# Designing a minibinder for an Aha1-like domain

How does a small helical protein grip a surface that is part greasy and part polar? The target, an Activator of Hsp90 ATPase homologue 1/2-like C-terminal domain-containing protein, poses this problem with a site where aromatic rings lie among glycine-rich loops and charged side chains. Covering the rings shields them from water, but any polar group buried along the way needs a new partner.

Target sequence: MEKILSAKASIQIQKPIDQVFEAIINPTQMNHYFIEHGSGPLETDITIQWKFPEFDGQFPVTGKQIRHNEYISFDWSGGSEGMLVEIHLETYPNNSTVVRITEQQMPVSESGIQQAIGQTEGWANFLACLKAYLEYGINLRTGAFDFMKKTS

Starting binder, 92 residues: SLRREAREFIREVIESVRRRAEELSANEALREFRSALRELARRFSGLPRSELISFMREFMYEFAAAKGFSPYGFAMLKREYNKLRKEVERAQ

Predicted starting complex, target first:
Amino acid sequence: MEKILSAKASIQIQKPIDQVFEAIINPTQMNHYFIEHGSGPLETDITIQWKFPEFDGQFPVTGKQIRHNEYISFDWSGGSEGMLVEIHLETYPNNSTVVRITEQQMPVSESGIQQAIGQTEGWANFLACLKAYLEYGINLRTGAFDFMKKTS
Amino acid sequence: SLRREAREFIREVIESVRRRAEELSANEALREFRSALRELARRFSGLPRSELISFMREFMYEFAAAKGFSPYGFAMLKREYNKLRKEVERAQ
Repeated sequence: MEKILSAKASIQIQKPIDQVFEAIINPTQMNHYFIEHGSGPLETDITIQWKFPEFDGQFPVTGKQIRHNEYISFDWSGGSEGMLVEIHLETYPNNSTVVRITEQQMPVSESGIQQAIGQTEGWANFLACLKAYLEYGINLRTGAFDFMKKTS
Repeated sequence: SLRREAREFIREVIESVRRRAEELSANEALREFRSALRELARRFSGLPRSELISFMREFMYEFAAAKGFSPYGFAMLKREYNKLRKEVERAQ
């Protein structure tokens, strides 16, 4: 059995599952906490484009499986050697939702470990931004990666 | 050997990127990755195709670790790798 590494992150959001689900699949919501622009909603077998402010190019994102209020998966590798992201939603008491994200796969190696750490950091940031947007109407990502842009 | 030379090429680029990681913008790093990946594929095209692709994949992961990309940056590297890999697979 070949060993692989995965990135993992989770958070609890004090909003009902239908609002959390919609905020993830809908680019007109996602552009308030994660992307600058999205060409369309996440849909099974549809490739859309995400634009992030710190990069000039766009990211092709291909929906894999979308199950209403339960599960969202997509690949954003742009090719056959994929980067599969899985998002599980689960209802919790007091009108809240637990969101669990995994991304796979990275090789078991020093560089693969560093990649798993970095991807986990990125998805933890995504979840914090999503929570801030849904609970407080705040875009935490604004300016958050300006240090990665060309200064001159 | 070609294998040893390919590994040395990779090491040299990775060490340079690691030293400059905090100074390189995301777009500058992506440009350097694309250029170096294409140079790797061109210079070592004499390797068996599967071995060349393996070096390209190794380079991608090591570059990401050296620069310290978040998930968004790595996705861009993977996209570039997948594009060039398809070109290498078709070159024969």

All structures and outcomes here are model predictions, and none has been measured in an experiment. Each step alters the best design so far and is compared with it.

## Step 1: F74W

Binder F74, in helix 4, rests against target M83 and Q115. Is predicted binding lower or higher after F74W?

Result: Higher. The tryptophan keeps target Q115 and trades M83 for S111, while binder Y61 gains a hydrogen bond to target E81. The broad ring may suit the target's helical surface in this setting. F74W is carried forward.

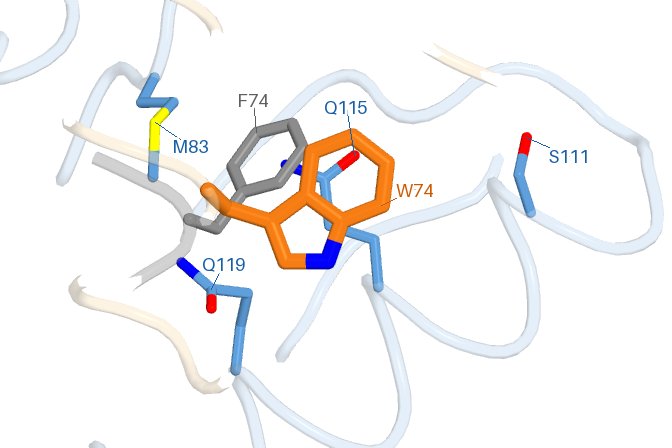
F74W near target M83, S111, Q115 and Q119, with the old side chain gray, the new one orange and target residues blue. Only one of the repeated predictions is pictured each time, with dashes for its possible hydrogen bonds; some don't hold up in repeat predictions, and the text doesn't count them.

## Step 2: W74L/K86S

Binder W74 touches target S111 and Q115, and binder K86, further along helix 4, hydrogen-bonds to the backbone of target G78. Would W74L/K86S be a predicted gain or loss?

Result: A loss. Leucine reaches target M83, Q115 and Q119, but serine finds no lasting partner. Either the missing ring or the missing hydrogen bond could be responsible.

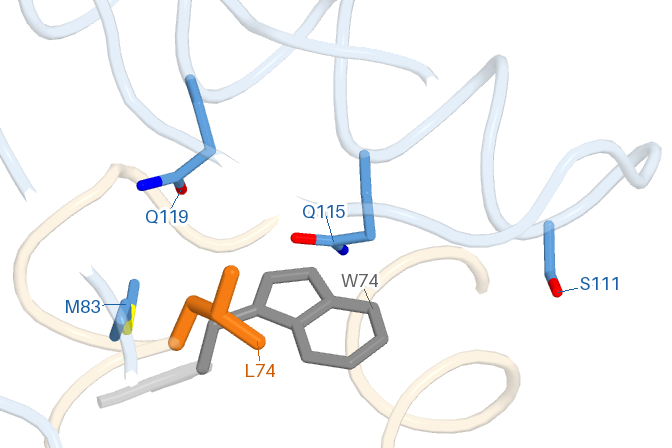
W74L with target M83, S111, Q115 and Q119.

## Step 3: M76Y/R79N

In binder helix 4, M76 touches target F59. Binder R79 lies against target P60 and hydrogen-bonds to the backbone of Q58 and S77. Is M76Y/R79N a gain, a loss or a wash in the model?

Result: A large gain. Tyrosine nestles among target F52, F55, G57, Q58 and F59, hydrogen-bonding to the backbone of F52 and G57. Asparagine keeps target P60 and S77, touches F59, and exchanges the Q58 bond for one to the backbone of W76. Both appear to pair packing with well-placed polar groups, though their shares cannot be separated. Both are kept.

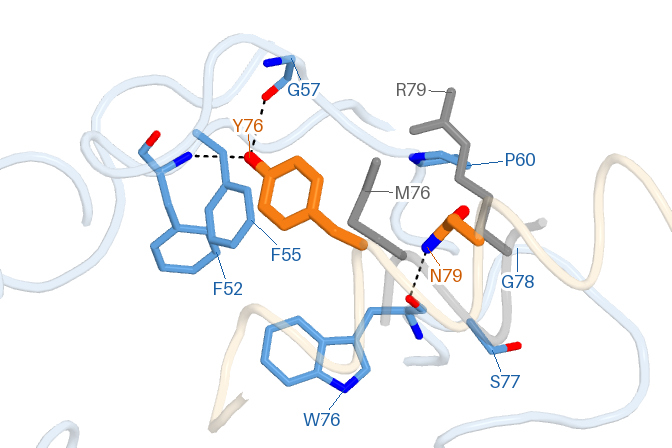
M76Y/R79N with target F52, F55, G57, P60, W76, S77 and G78.

## Step 4: Y76W

Binder Y76 now lies along the target's F52 to F59 stretch, with two hydrogen bonds to its backbone. How would you label Y76W for predicted binding: gain, loss or neutral?

Result: Loss. The tryptophan retains only target F59 and makes neither bond. Its larger ring probably cannot settle where the tyrosine does.

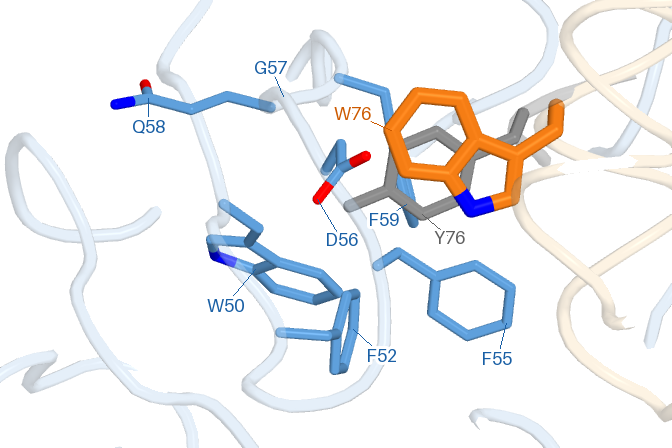
Y76W with target W50, F52, F55, G57 and F59.

## Step 5: Y61Q/Y76F

Binder Y61, in helix 3, touches target P107 and S111, while binder Y76 bonds to the backbone of target F52 and G57. Does Y61Q/Y76F compromise predicted binding?

Result: Yes, it does. Glutamine keeps only target S111, and phenylalanine keeps F55 and F59 without either hydrogen bond. Both positions lose contacts, so neither can be singled out.

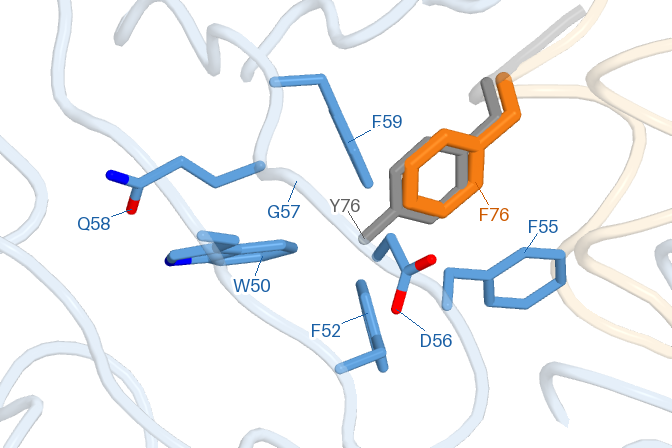
Y76F with target W50, F52, F55, G57 and F59.

## Step 6: Y76F

On its own, Y76F removes just the hydroxyl from the binder tyrosine that bonds to target F52 and G57. Could you order this variant without expecting to lose binding?

Result: No, predicted binding drops. The ring now touches only target F59. The hydroxyl seems to do two jobs, satisfying the target's backbone and holding the ring against the loop.

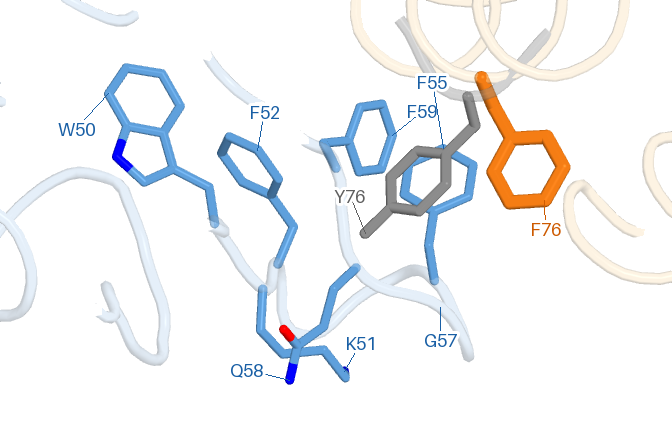
Y76F with target K51, F52, F55, G57 and F59.

## Step 7: E23Q/A75N

Binder E23, in helix 1, only grazes target K150. Binder A75, in helix 4, sits against target F59 and W76. Is binding predicted to be lower or higher after E23Q/A75N?

Result: Much lower. Glutamine merely brushes target T151. Asparagine keeps both aromatic neighbors and bonds to the backbone of target W76, but binder K78 loses its packing against target E81 and M83. Crowding a polar amide into an alanine's space is a plausible cause, although E23Q may contribute.

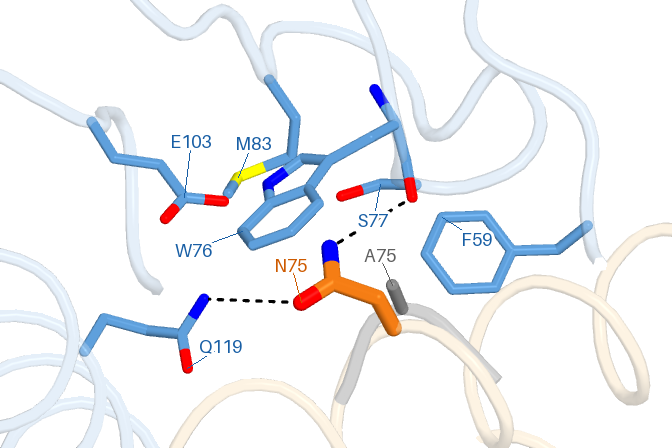
A75N with target F59, W76, S77 and M83.

## Step 8: Y81N

Binder Y81, in helix 4, both leans on target E81 and hydrogen-bonds to it. Would the model make Y81N a gain or a loss?

Result: A loss. Asparagine has no persistent contact with the target. It can form hydrogen bonds, but is probably too short to reach this glutamate.

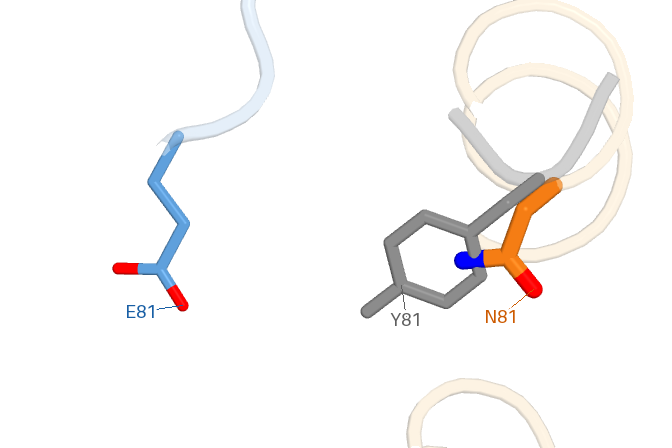
Y81N with target E81.

## Step 9: Y76L

Y76L puts a branched hydrocarbon where binder Y76 meets target F52, F55, G57, Q58 and F59. As a quick check, is that a predicted gain, loss or wash?

Result: Loss. Leucine touches target F55 and F59 but cannot bond to the backbone. As with phenylalanine, a greasy side chain appears to meet only part of this pocket's needs.

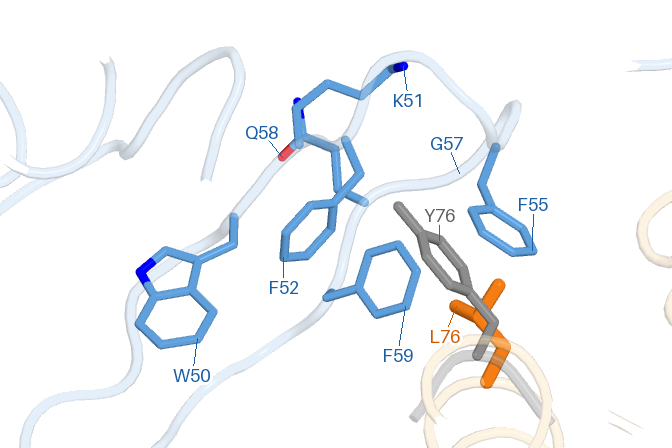
Y76L with target F52, F55, G57, Q58 and F59.

## Step 10: K78M

Binder K78, in helix 4, runs past target S77, E81 and M83 and hydrogen-bonds to the backbone of E81. Which label fits the prediction for K78M: gain, loss or neutral?

Result: Neutral. Methionine keeps target S77 and M83 and lets go of E81. A long, flexible chain may be enough here, even without a charge. With no clear advantage, the lysine stays.

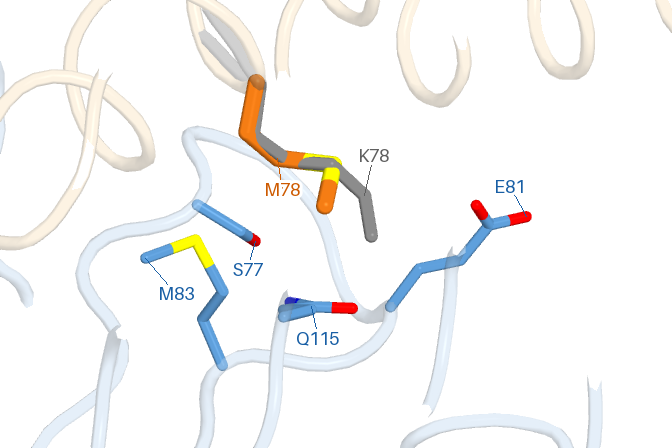
K78M with target S77, E81, M83 and Q115.

## Step 11: N27R

Binder N27, in helix 2, touches target F55 and D56, hydrogen-bonding to both the side chain and backbone of D56. Is N27R expected to compromise binding?

Result: No, predicted binding is about the same. Arginine keeps both neighbors, forms a salt bridge with target D56 and bonds to the backbone of P53. It also approaches the positive charge of target K51, which may offset those attractions. The change is not adopted.

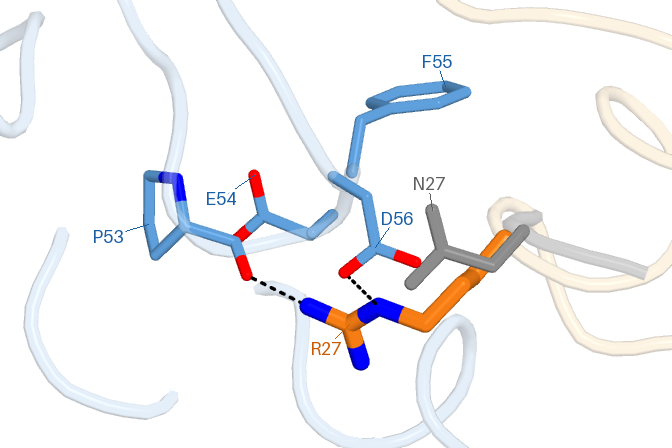
N27R with target P53, E54, F55 and D56.

## Step 12: K78L

K78L shortens the binder lysine that contacts target S77, E81 and M83. Can you order it and expect binding to hold?

Result: No, the model predicts a drop. Leucine keeps target S77 and M83, just as methionine does, so the contacts do not explain the difference. Its branched shape may fit less comfortably.

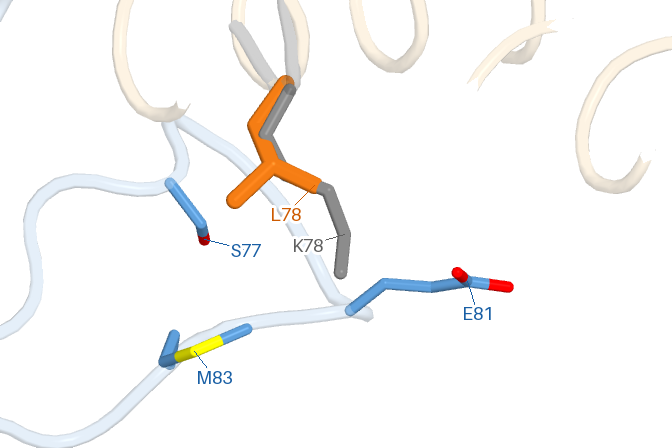
K78L with target S77, E81 and M83.

## Step 13: L30R

Binder L30, in helix 2, rests on target F55. Does L30R leave predicted binding lower or higher?

Result: Far lower. Arginine still touches target F55, but binder Y76 loses its packing against target F52 and Q58 and its bond to the F52 backbone. A long, charged side chain here probably disturbs the tyrosine's pocket, so the damage shows at a different binder residue.

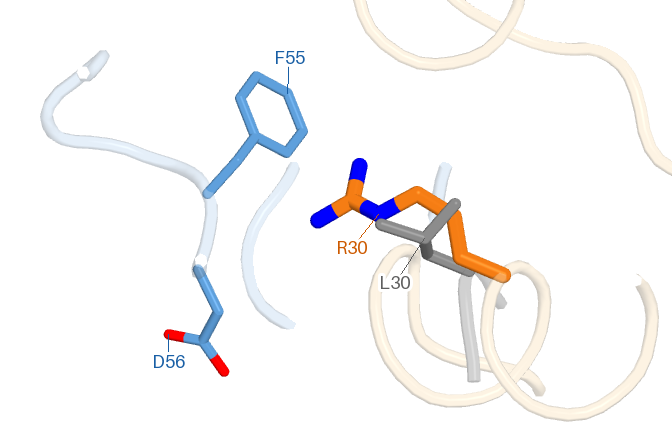
L30R with target F55 and D56.

## Step 14: W74I

In the best design so far, binder W74 lies against target Q115 and Q119. Would W74I be a gain or a loss for modelled binding?

Result: A loss. Isoleucine touches the same two glutamines, so the identity of its partners offers no explanation. A flat aromatic ring may cover them better than a compact, branched chain.

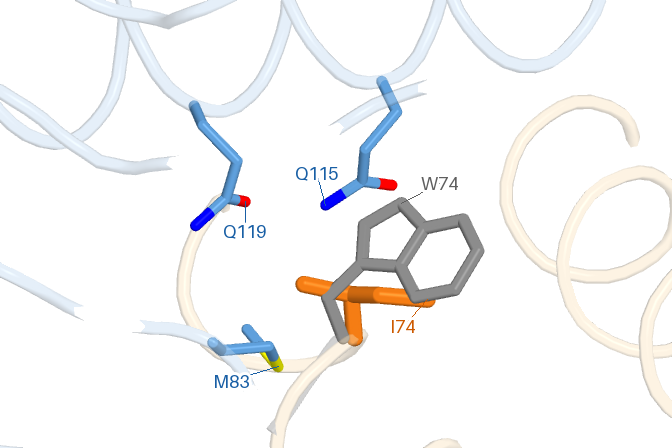
W74I with target M83, Q115 and Q119.

## Step 15: N79W/Y81K

Binder N79 touches target F59 and P60 and bonds to the backbone of W76 and S77. Binder Y81 packs against and bonds to target E81. Is N79W/Y81K a gain, a loss or a wash in the prediction?

Result: Loss. Tryptophan keeps target F59 and P60 but neither hydrogen bond, while lysine replaces the tyrosine's contacts with a salt bridge to target E81. That charge pair apparently fails to make up for what is lost, though either change could be the costly one.

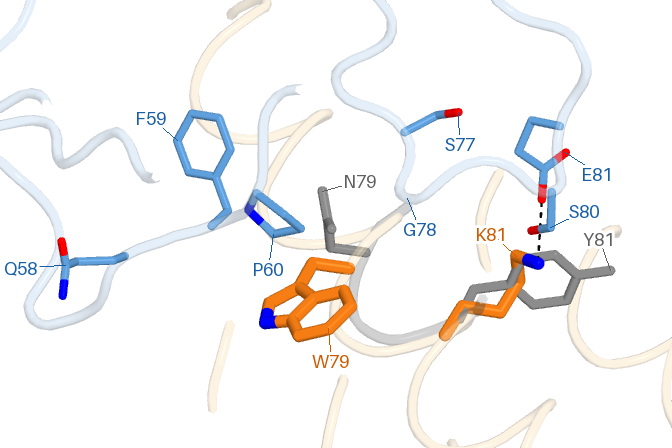
N79W/Y81K with target F59, P60, S77, S80 and E81.

## Step 16: P71G

Binder P71, in the loop leading into helix 4, sits against target G122. Would you label the predicted effect of P71G a gain, a loss or neutral?

Result: Gain. The glycine's backbone hydrogen-bonds to target Q119. Removing the proline ring frees a backbone NH and loosens the loop, either of which could help it settle against the target helix. P71G is carried forward.

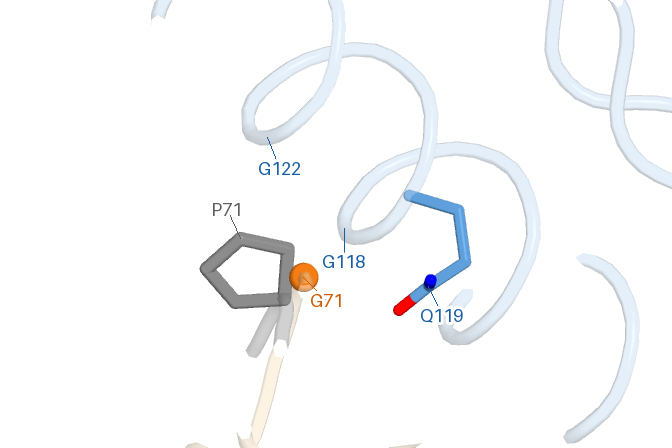
P71G with target G118, Q119 and G122.

## Step 17: W74F

Binder W74 still touches target Q115 and Q119, and W74F would restore the starting residue. Does this compromise binding in the model?

Result: No, predicted binding is essentially unchanged. Phenylalanine keeps target Q115 and touches M83 in place of Q119. Tryptophan's advantage in step 1 therefore seems to depend on the surrounding design, and either ring now serves. The tryptophan stays.

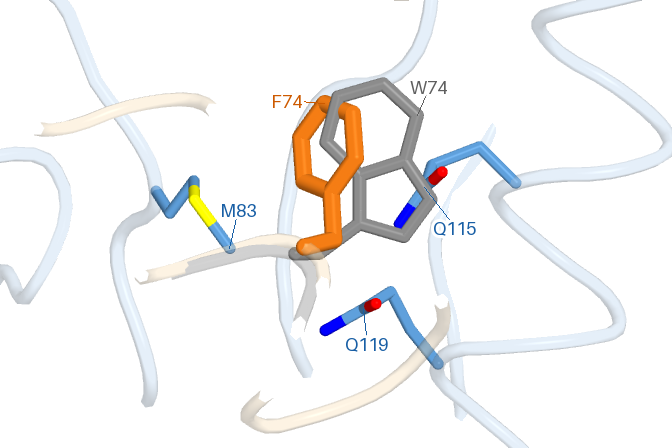
W74F with target M83, Q115 and Q119.

## The final design

The best design overall comes from step 16 and carries P71G/F74W/M76Y/R79N. It is predicted to bind far better than the starting binder, and its interface is modelled with confidence.

Final sequence: SLRREAREFIREVIESVRRRAEELSANEALREFRSALRELARRFSGLPRSELISFMREFMYEFAAAKGFSGYGWAYLKNEYNKLRKEVERAQ

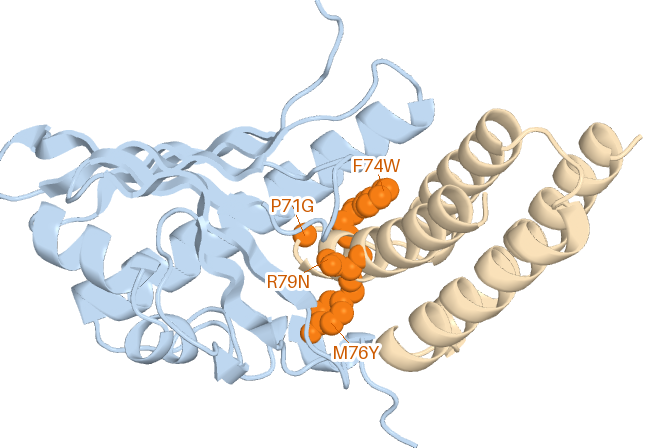
The final complex, with the target pale blue, the binder pale orange and the side chains that differ from the start as orange spheres.

## What this target wants

The predictions favor an interface carried by binder helix 4. The clearest preference is for tyrosine at binder position 76, where it packs among the target's phenylalanines and bonds to the backbone of F52 and G57. Tryptophan, phenylalanine and leucine all fall short. Nearby, the models favor leucine at binder position 30 against target F55, an aromatic ring at binder position 74 against target Q115, and glycine at binder position 71 beside target Q119.

Binder Y81 has the reach to hold target E81. Binder position 78 accepts a long, unbranched lysine or methionine, and position 27 takes asparagine or arginine opposite target D56. Small A75 and backbone-bonding N79 also look suitable in the binder, though both positions were changed only in pairs. Binder Y72 contacts target F52, F55, W76 and R141, among others, but is never varied.

On the binder, the predictions argue against arginine at position 30, asparagine at 81, isoleucine at 74, leucine at 78 and, less certainly, a larger polar group at 75. Overall, they favor covering the target's aromatic rings with side chains that also give the neighboring backbone its hydrogen bonds.